# Designing a minibinder against an acetyltransferase domain

The target is an acetyltransferase domain containing protein.

Target sequence: MEKVLTFRPVTVAEVFGAPDADTLISEYMAESGNPFLPQKPNVEYYRKAEESGAFHVIGAFSGERLVGFGSFVLTVIPHYSTVTASVESVFLLKEFRRGAAGFRLINAISQAAKDAGASGIYWGCRSGSRLETLFERVPRFTRMNTVFYEALA

Starting binder sequence: MPLEVKSFMIEEEDDDEPYYTVYILLVGPDVPNVVLILSGTDEEKILKVRDKAIELISGVTSWEEAVEILKENEEELKEILGLGFFFIMD

In silico complex, binder last:
Amino acid sequence: MEKVLTFRPVTVAEVFGAPDADTLISEYMAESGNPFLPQKPNVEYYRKAEESGAFHVIGAFSGERLVGFGSFVLTVIPHYSTVTASVESVFLLKEFRRGAAGFRLINAISQAAKDAGASGIYWGCRSGSRLETLFERVPRFTRMNTVFYEALA
Amino acid sequence: MPLEVKSFMIEEEDDDEPYYTVYILLVGPDVPNVVLILSGTDEEKILKVRDKAIELISGVTSWEEAVEILKENEEELKEILGLGFFFIMD
Repeated sequence: MEKVLTFRPVTVAEVFGAPDADTLISEYMAESGNPFLPQKPNVEYYRKAEESGAFHVIGAFSGERLVGFGSFVLTVIPHYSTVTASVESVFLLKEFRRGAAGFRLINAISQAAKDAGASGIYWGCRSGSRLETLFERVPRFTRMNTVFYEALA
Repeated sequence: MPLEVKSFMIEEEDDDEPYYTVYILLVGPDVPNVVLILSGTDEEKILKVRDKAIELISGVTSWEEAVEILKENEEELKEILGLGFFFIMD
């Protein structure tokens, strides 16, 4: 039986300062990044958004090792006076994806968004991904939108 | 009213061999849905455990009742599963 992952809120500084941060961020960007954009995360932007209370990160840990993360942005929809979360990232290192780990990370992100005051959460995923299959098959998720990318320069 | 029981399987390639993950879930108002996750490389054992787990929780009226039944039968189900992964979402 492999060691069970744990999940907790972490700061942007904790993610980028983790012992394996270079590997973790590099693998995330390689798998999830938009191929039309530079692979250069803006750490200061994330830190400022975090300071404002708008940006939140959940770390996934194997013991003390950070092996994954999820993040979301809180927004107010002024027309409805509603706080919602939009997920920015969901990632686990490949060797930690077996079993329930991914779904447990999804649940931890949802709970953190709820704890932060969100009444709903928007999930994105690449078409054809395992994550899309989960969202299609688990009834609490509702397909709402399709997103298209247009390069402008 | 009894909750509806559903399941689905995701097959993926892991180190040049198939890896199967089965999700068992309950459908109803205000329930978490997924109650059990099974995975491993032996598809026959995975499906056998899936079918037995579904039989055991058929007729439950709450997610908590399903969790209790699965926990009561966990040792037997794991014996059938063998070297697979077995996780009750509680």

Structures and binding effects alike are computed estimates, and no experiment has yet tested them.

## Strands 2 and 3, facing F103, V138 and P139

The first step joined three strand 3 edits, P32E/V34M/S39H. Outcome of P32E/V34M/S39H: predicted to strongly destabilize the complex with the target. In the starting design, the binder's V34 packed against the target's F103 and V138, S39 made only slight contact with G99, and P32 had no lasting contact. The model gave no reliable placement for the variant, so its new contacts are unknown. One possible reason is that the bulkier M34 fitted poorly in a spot that had held a small valine, but the three edits cannot be separated. The starting design remained the best design so far.

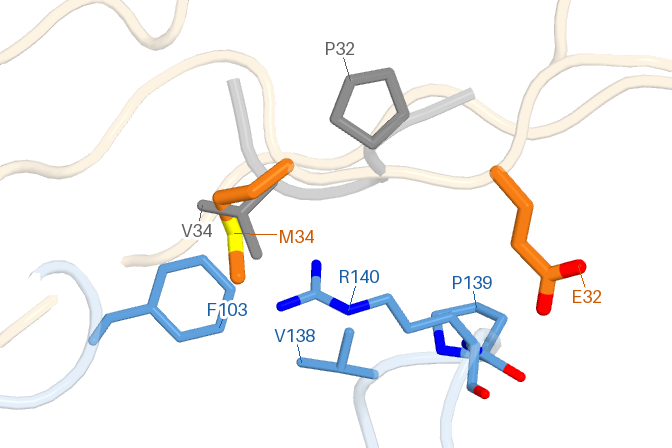
Close-up of V34M and P32E on the binder, with the old side chains gray, the new ones orange and the target's F103, V138, P139 and R140 blue. Only one of the repeated predictions is pictured each time, with dashes for its possible hydrogen bonds; the discussion ignores those that don't recur across predictions.

The next step made one edit on strand 2, L25F. L25F on the binder: predicted binding flat vs. the best design so far. L25 had packed against the target's P139, and F25 did the same, while the binder's neighboring Y23 picked up a contact with F103. Both side chains are hydrophobic, which probably explains why the exchange cost so little. The edit was not carried forward.

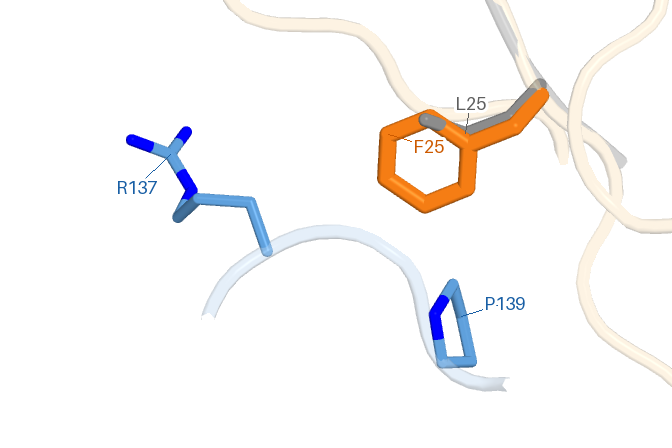
Close-up of L25F on the binder, with the target's R137 and P139.

Next came T21V/Y23F on strand 2 with F87V on strand 4. The predicted effect of T21V/Y23F/F87V on binding, judged against the best design so far, was neutral. Y23 had hydrogen-bonded to the target's R130 and packed on L134; F23 lost the hydrogen bond but kept L134 and added F103. V87 held on to A100 but lost R104, and V21 gave up a slight touch on R130. Elsewhere, the side chain of S39 gained a hydrogen bond to the backbone of G99, and F85 shifted from A100 toward R98. These gains and losses may have offset one another. None of the three edits was kept.

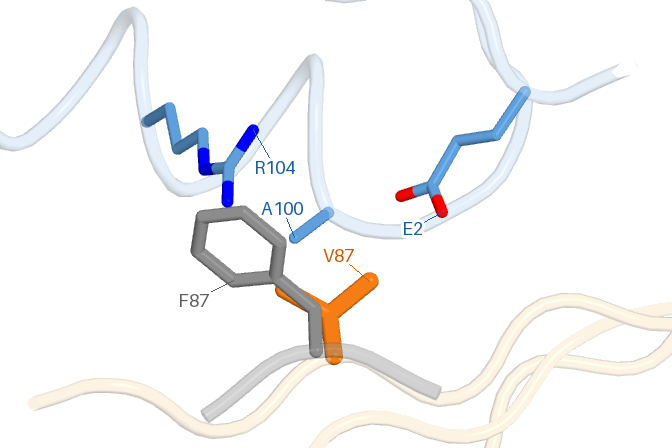
Close-up of F87V on the binder, with the target's E2, A100 and R104.

The following step combined F8L on strand 1 with N33H/V34N on strand 3. According to the prediction, F8L/N33H/V34N made the binder much worse at holding the target. F8 had covered L134, R137 and V138; N33 had packed on V138 and P139 and hydrogen-bonded to the backbone of R140; V34 had packed on F103 and V138. No trustworthy pose emerged for the variant. Polar N34 probably suited the hydrophobic F103 and V138 less well than valine, though any of the three edits could have done the damage. The best design so far kept F8, N33 and V34.

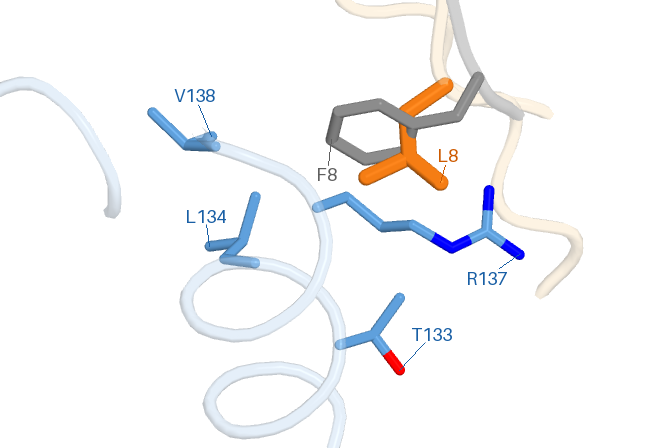
Close-up of F8L on the binder, the variant laid onto the earlier design's pose, with the target's T133, L134, R137 and V138.

## Strands 1 and 2, facing R98 and R130

The next edit, Y19F, removed a single hydroxyl from strand 2. Outcome of Y19F: predicted to leave the complex with the target essentially unchanged. Y19 had packed on the target's R98, and F19 did too. The aromatic ring, which both residues share, probably supplies most of what matters here. The edit was set aside.

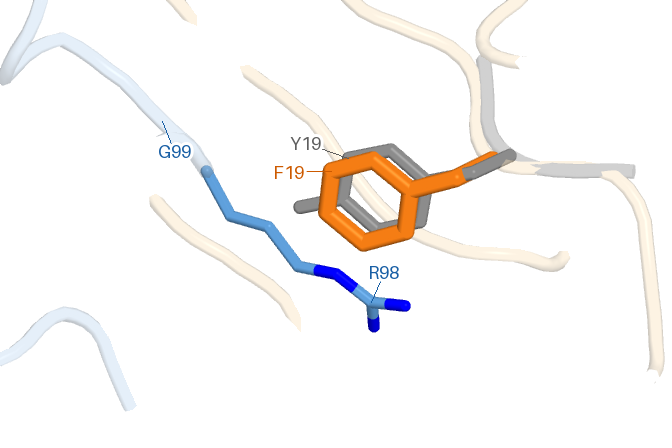
Close-up of Y19F on the binder, with the target's R98 and G99.

Then I10F on strand 1 was tried with Y23F/L25R on strand 2. I10F/Y23F/L25R on the binder: predicted binding far down vs. the best design so far. I10 had packed on R130, T133 and L134, Y23 on L134 with a hydrogen bond to R130, and L25 on P139. The variant's pose could not be modeled with confidence. Y23F had been tolerated in an earlier trio, so suspicion falls more on the other two; R25 would have brought positive charge to a surface already rich in arginine. That remains an inference, and all three edits were dropped.

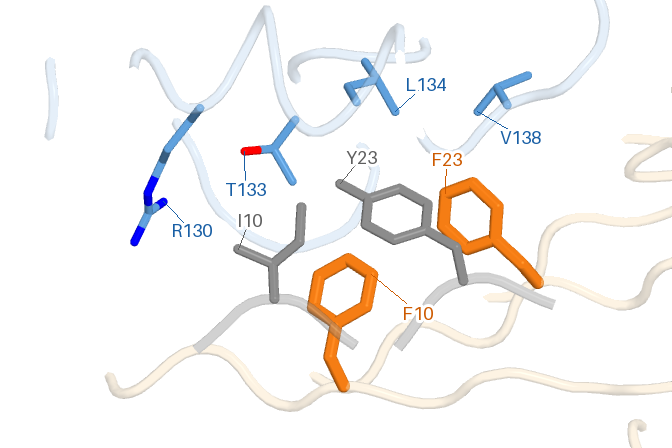
Close-up of Y23F and I10F on the binder, with the target's R130, T133, L134 and V138.

## Strand 4 and strand 3, facing G99 and A100

The next step changed one residue on strand 4, F85D. The predicted effect of F85D on binding, judged against the best design so far, was an improvement. F85 had packed on the target's G99 and A100; D85 instead touched the target's M1. That contact alone does not explain the gain. A plausible reason is charge, since an acid now sat in the neighborhood of the target's R98. As the only edit, F85D earned the credit, and the design carrying it became the best design so far.

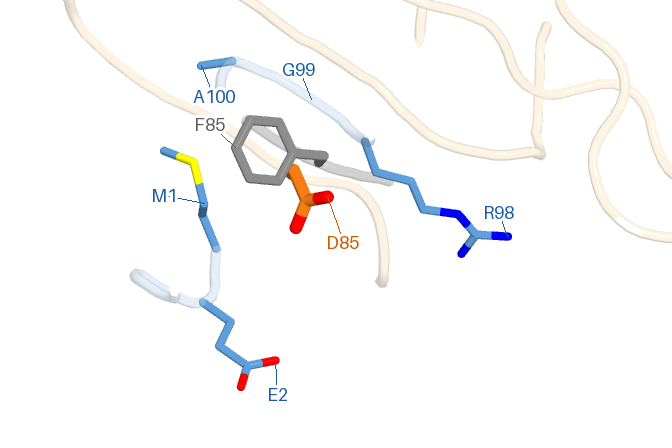
Close-up of F85D on the binder, with the target's M1, E2, R98, G99 and A100.

On that design, I37D/S39H on strand 3 was combined with F87L on strand 4. According to the prediction, I37D/S39H/F87L made the binder much worse at holding the target. I37 had packed on A100 and F103, the side chain of S39 had hydrogen-bonded to the backbone of G99, and F87 had packed on A100 and R104. The variant's placement was too uncertain to read. D37 would have set a charge against the hydrophobic F103, a likely cost, although the edits were never separated. I37, S39 and F87 stayed.

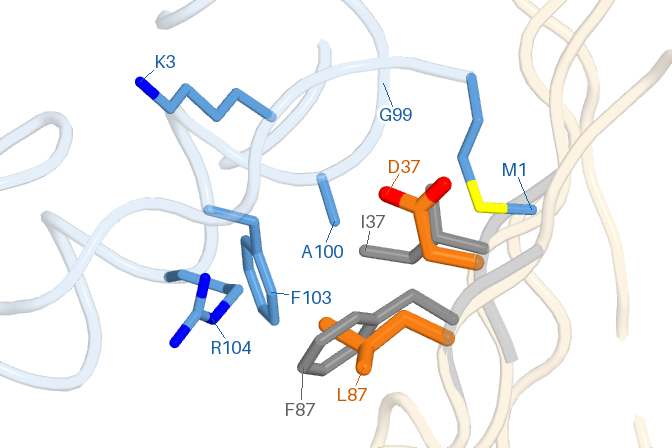
Close-up of I37D and F87L on the binder, with the target's M1, K3, G99, A100, F103 and R104.

## Strands 1 to 3, and helix 2

N33M/S39Q on strand 3 was next, together with K78F on helix 2. Outcome of N33M/S39Q/K78F: predicted to strongly destabilize the complex with the target. N33 had packed on V138 and P139 and hydrogen-bonded to the backbone of R140, S39 had hydrogen-bonded to the backbone of G99, and K78 had no lasting contact. Again the model offered no dependable pose. M33 cannot make the hydrogen bond that asparagine's side chain made, which may be part of the loss. The best design so far was unchanged.

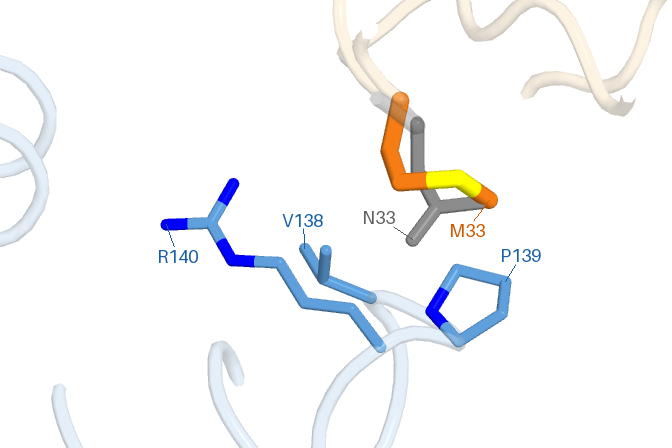
Close-up of N33M on the binder, with the target's V138, P139 and R140.

The following step tried F8L on strand 1, Y23Q on strand 2 and K78A on helix 2. F8L/Y23Q/K78A on the binder: predicted binding far down vs. the best design so far. F8 had packed on L134, R137 and V138, and Y23 on F103 and L134, while K78 had no steady contact to lose. The variant's own contacts could not be resolved. Both strand edits removed an aromatic ring from a largely hydrophobic area, which probably hurt, but their shares are unknown. F8, Y23 and K78 were retained.

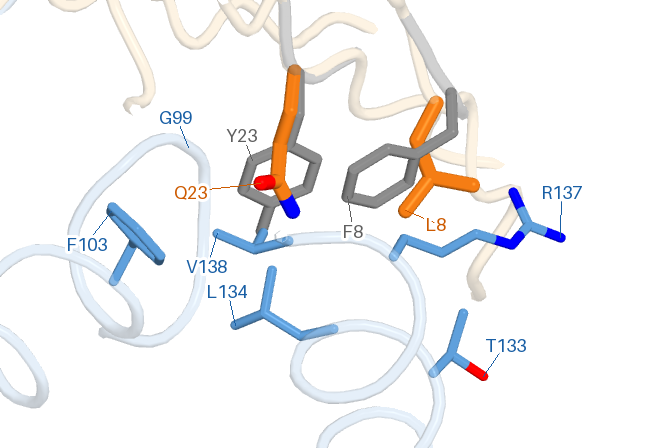
Close-up of Y23Q and F8L on the binder, the variant laid onto the earlier design's pose, with the target's G99, F103, T133, L134, R137 and V138.

## Strand 2, from R98 to P139

Position 19 was then edited alone, Y19R. The predicted effect of Y19R on binding, judged against the best design so far, was a reduction. Y19 had packed on the target's R98. R19 still packed there, but now with one positive charge close to another. Repulsion between the two arginines is the likely reason. Y19 stayed in the best design so far.

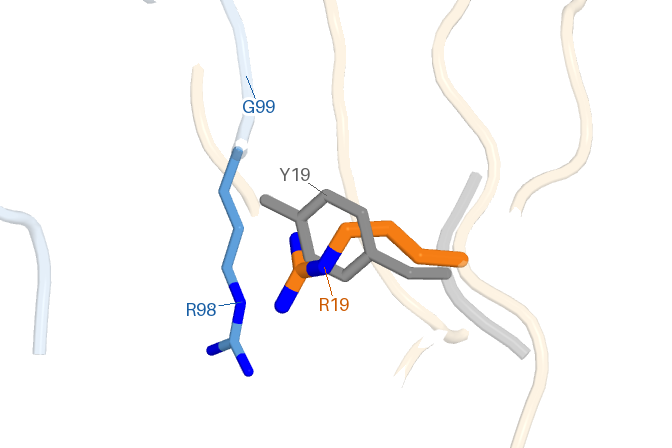
Close-up of Y19R on the binder, with the target's R98 and G99.

Farther along the same strand, V27K was tried alone. According to the prediction, V27K made the binder no better or worse at holding the target. V27 had only grazed the target's P139, and K27 had no lasting contact. With so little contact at stake, there was probably little to lose. The edit was not adopted.

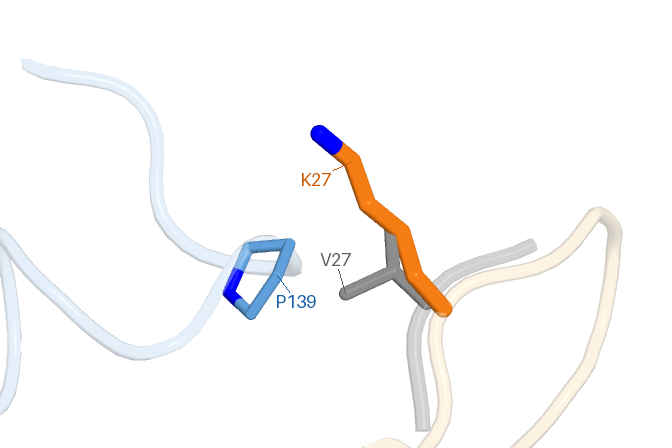
Close-up of V27K on the binder, with the target's P139.

## Strands 3 and 4, facing R140 and A100

The next step joined N33D on strand 3, I69V on helix 2 and F87D on strand 4. Outcome of N33D/I69V/F87D: predicted to stabilize the complex with the target. N33 had packed on V138 and P139 and hydrogen-bonded to the backbone of R140; D33 packed on V138 and R140 and formed a salt bridge with R140. F87 had packed on A100 and R104; D87 kept A100 and added a side-chain hydrogen bond to its backbone. The binder's D15 also gained a salt bridge with K94, while position 69 touched nothing before or after. The new acid opposite R140 is a plausible contributor, but the trio shares the credit. All three edits were carried forward.

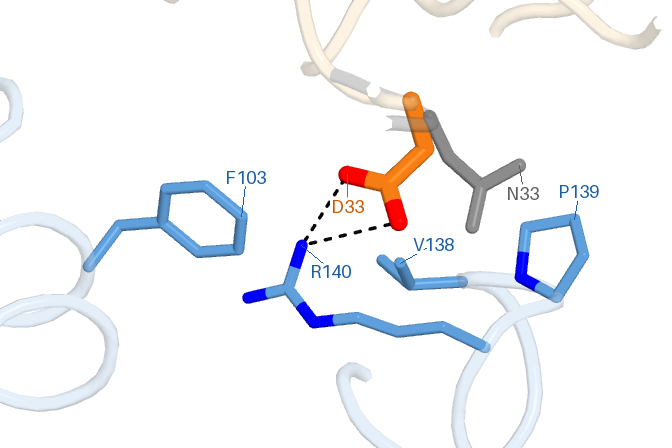
Close-up of N33D on the binder, with the target's F103, V138, P139 and R140.

## Strand 1, strand 4 and the loop at M89

F8M/I10Y on strand 1 was then combined with Y19R on strand 2. F8M/I10Y/Y19R on the binder: predicted binding far down vs. the best design so far. M8 kept L134 and R137 but lost V138. Y10 exchanged I10's contact with T133 for one with R130. R19 lost Y19's hydrogen bond to the backbone of G99 and again put like charge beside R98, and D15 lost its salt bridge with K94. Charge repulsion at R98 probably contributed, since Y19R alone had been predicted to weaken binding, but the strand 1 edits may have added to it. The best design so far kept F8, I10 and Y19.

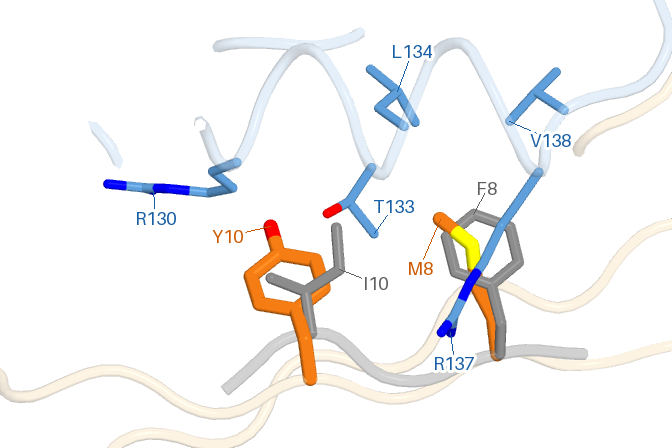
Close-up of F8M and I10Y on the binder, with the target's R130, T133, L134, R137 and V138.

The next step took D85Y/D87E on strand 4 with M89N in the loop that follows. The predicted effect of D85Y/D87E/M89N on binding, judged against the best design so far, was a large reduction. Y85 packed on the target's E2, G99 and A100, where D85 had met only G99. E87 gained packing and a salt bridge with R104, but lost D87's packing on A100 and hydrogen bond to its backbone. M89 had packed on F103; N89 made only slight contact with F103 and N107. Several contacts were gained, so they do not explain the size of the loss. Replacing hydrophobic M89 with a polar residue beside F103 may be part of it. None of the edits was kept.

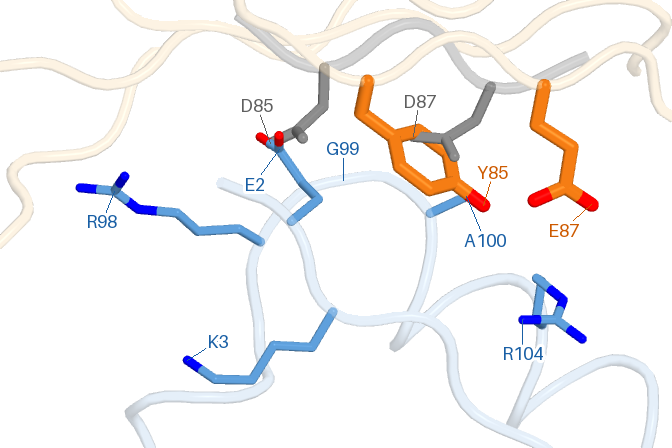
Close-up of D85Y and D87E on the binder, with the target's E2, K3, R98, G99, A100 and R104.

## The N-terminus and strands 2 and 3, near R98 and P139

Here M1S at the binder's N-terminus was joined by Y19F on strand 2 and P32S on strand 3. According to the prediction, M1S/Y19F/P32S made the binder better at holding the target. F19 still packed on R98 but lost Y19's hydrogen bond to the backbone of G99. S32 packed on P139, where P32 had made no steady contact, and position 1 touched nothing in either version. Elsewhere, I10 gained R130, D14 gained K94 and I37 gained G99, while D33 lost V138. The added contacts may account for the gain, but no single edit can claim it; Y19F alone had been neutral on the starting design. All three edits entered the best design so far.

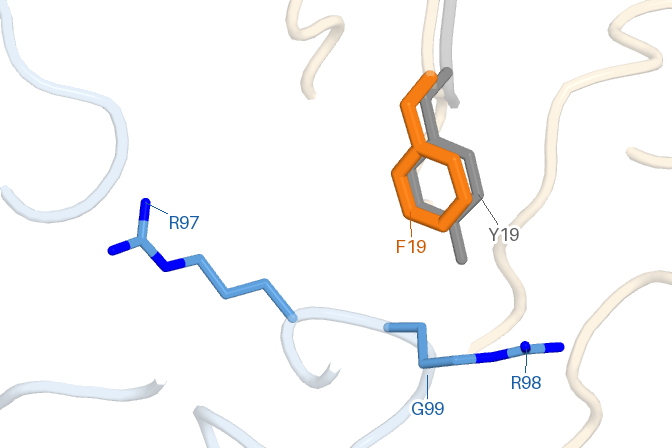
Close-up of Y19F on the binder, with the target's R97, R98 and G99.

## The complete interface

That design was the overall best of the run, predicted to bind far better than the starting one. It carries M1S, Y19F, P32S, N33D, I69V, F85D and F87D.

Final binder sequence: SPLEVKSFMIEEEDDDEPFYTVYILLVGPDVSDVVLILSGTDEEKILKVRDKAIELISGVTSWEEAVEVLKENEEELKEILGLGDFDIMD

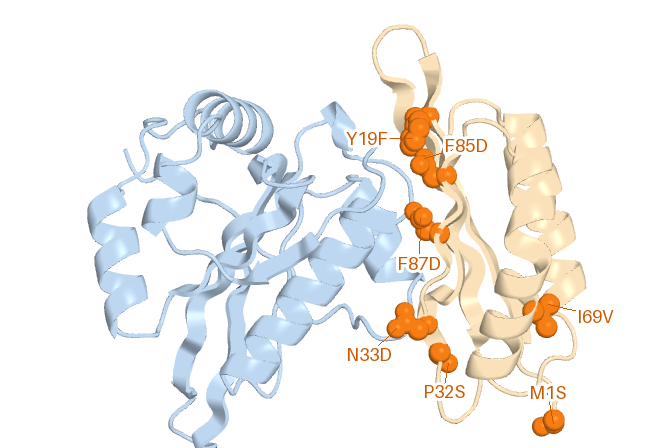
The whole final complex, with the target pale blue, the binder pale orange and the side chains that differ from the start shown as orange spheres.

## What this target wants from a binder

The predictions favor hydrophobic side chains in the center and acids around them. On the binder, F8, I10, Y23, L25, V34, I37 and M89 cover a surface that includes the target's A100, F103, L134, V138 and P139. Most replacements there came in groups predicted to be far worse, so keeping these residues is the cautious choice, though no single one is proven essential. L25F alone was neutral, and Y23F was tolerated in one group.

Around that center, the target is strongly basic, and acids suit it. In the final model, E12 pairs with R130, D14 with K94, D33 with R140 and D85 with R98. The evidence is firmest for D85, which improved the prediction by itself; D33 and D87 arrived together. Acid length may matter at position 87, where glutamate appeared in a far weaker group despite its salt bridge with R104.

Position 19 favors an aromatic ring against R98, and arginine there is best avoided. At position 39, serine is the safer choice: its side chain hydrogen-bonds to the backbone of G99, and histidine and glutamine appeared only in groups that fared far worse. Serine is also favored at position 32, though only as part of a group. An acid at position 37, against A100 and F103, looks unwise. Position 27, at the edge, matters little: even lysine was neutral there.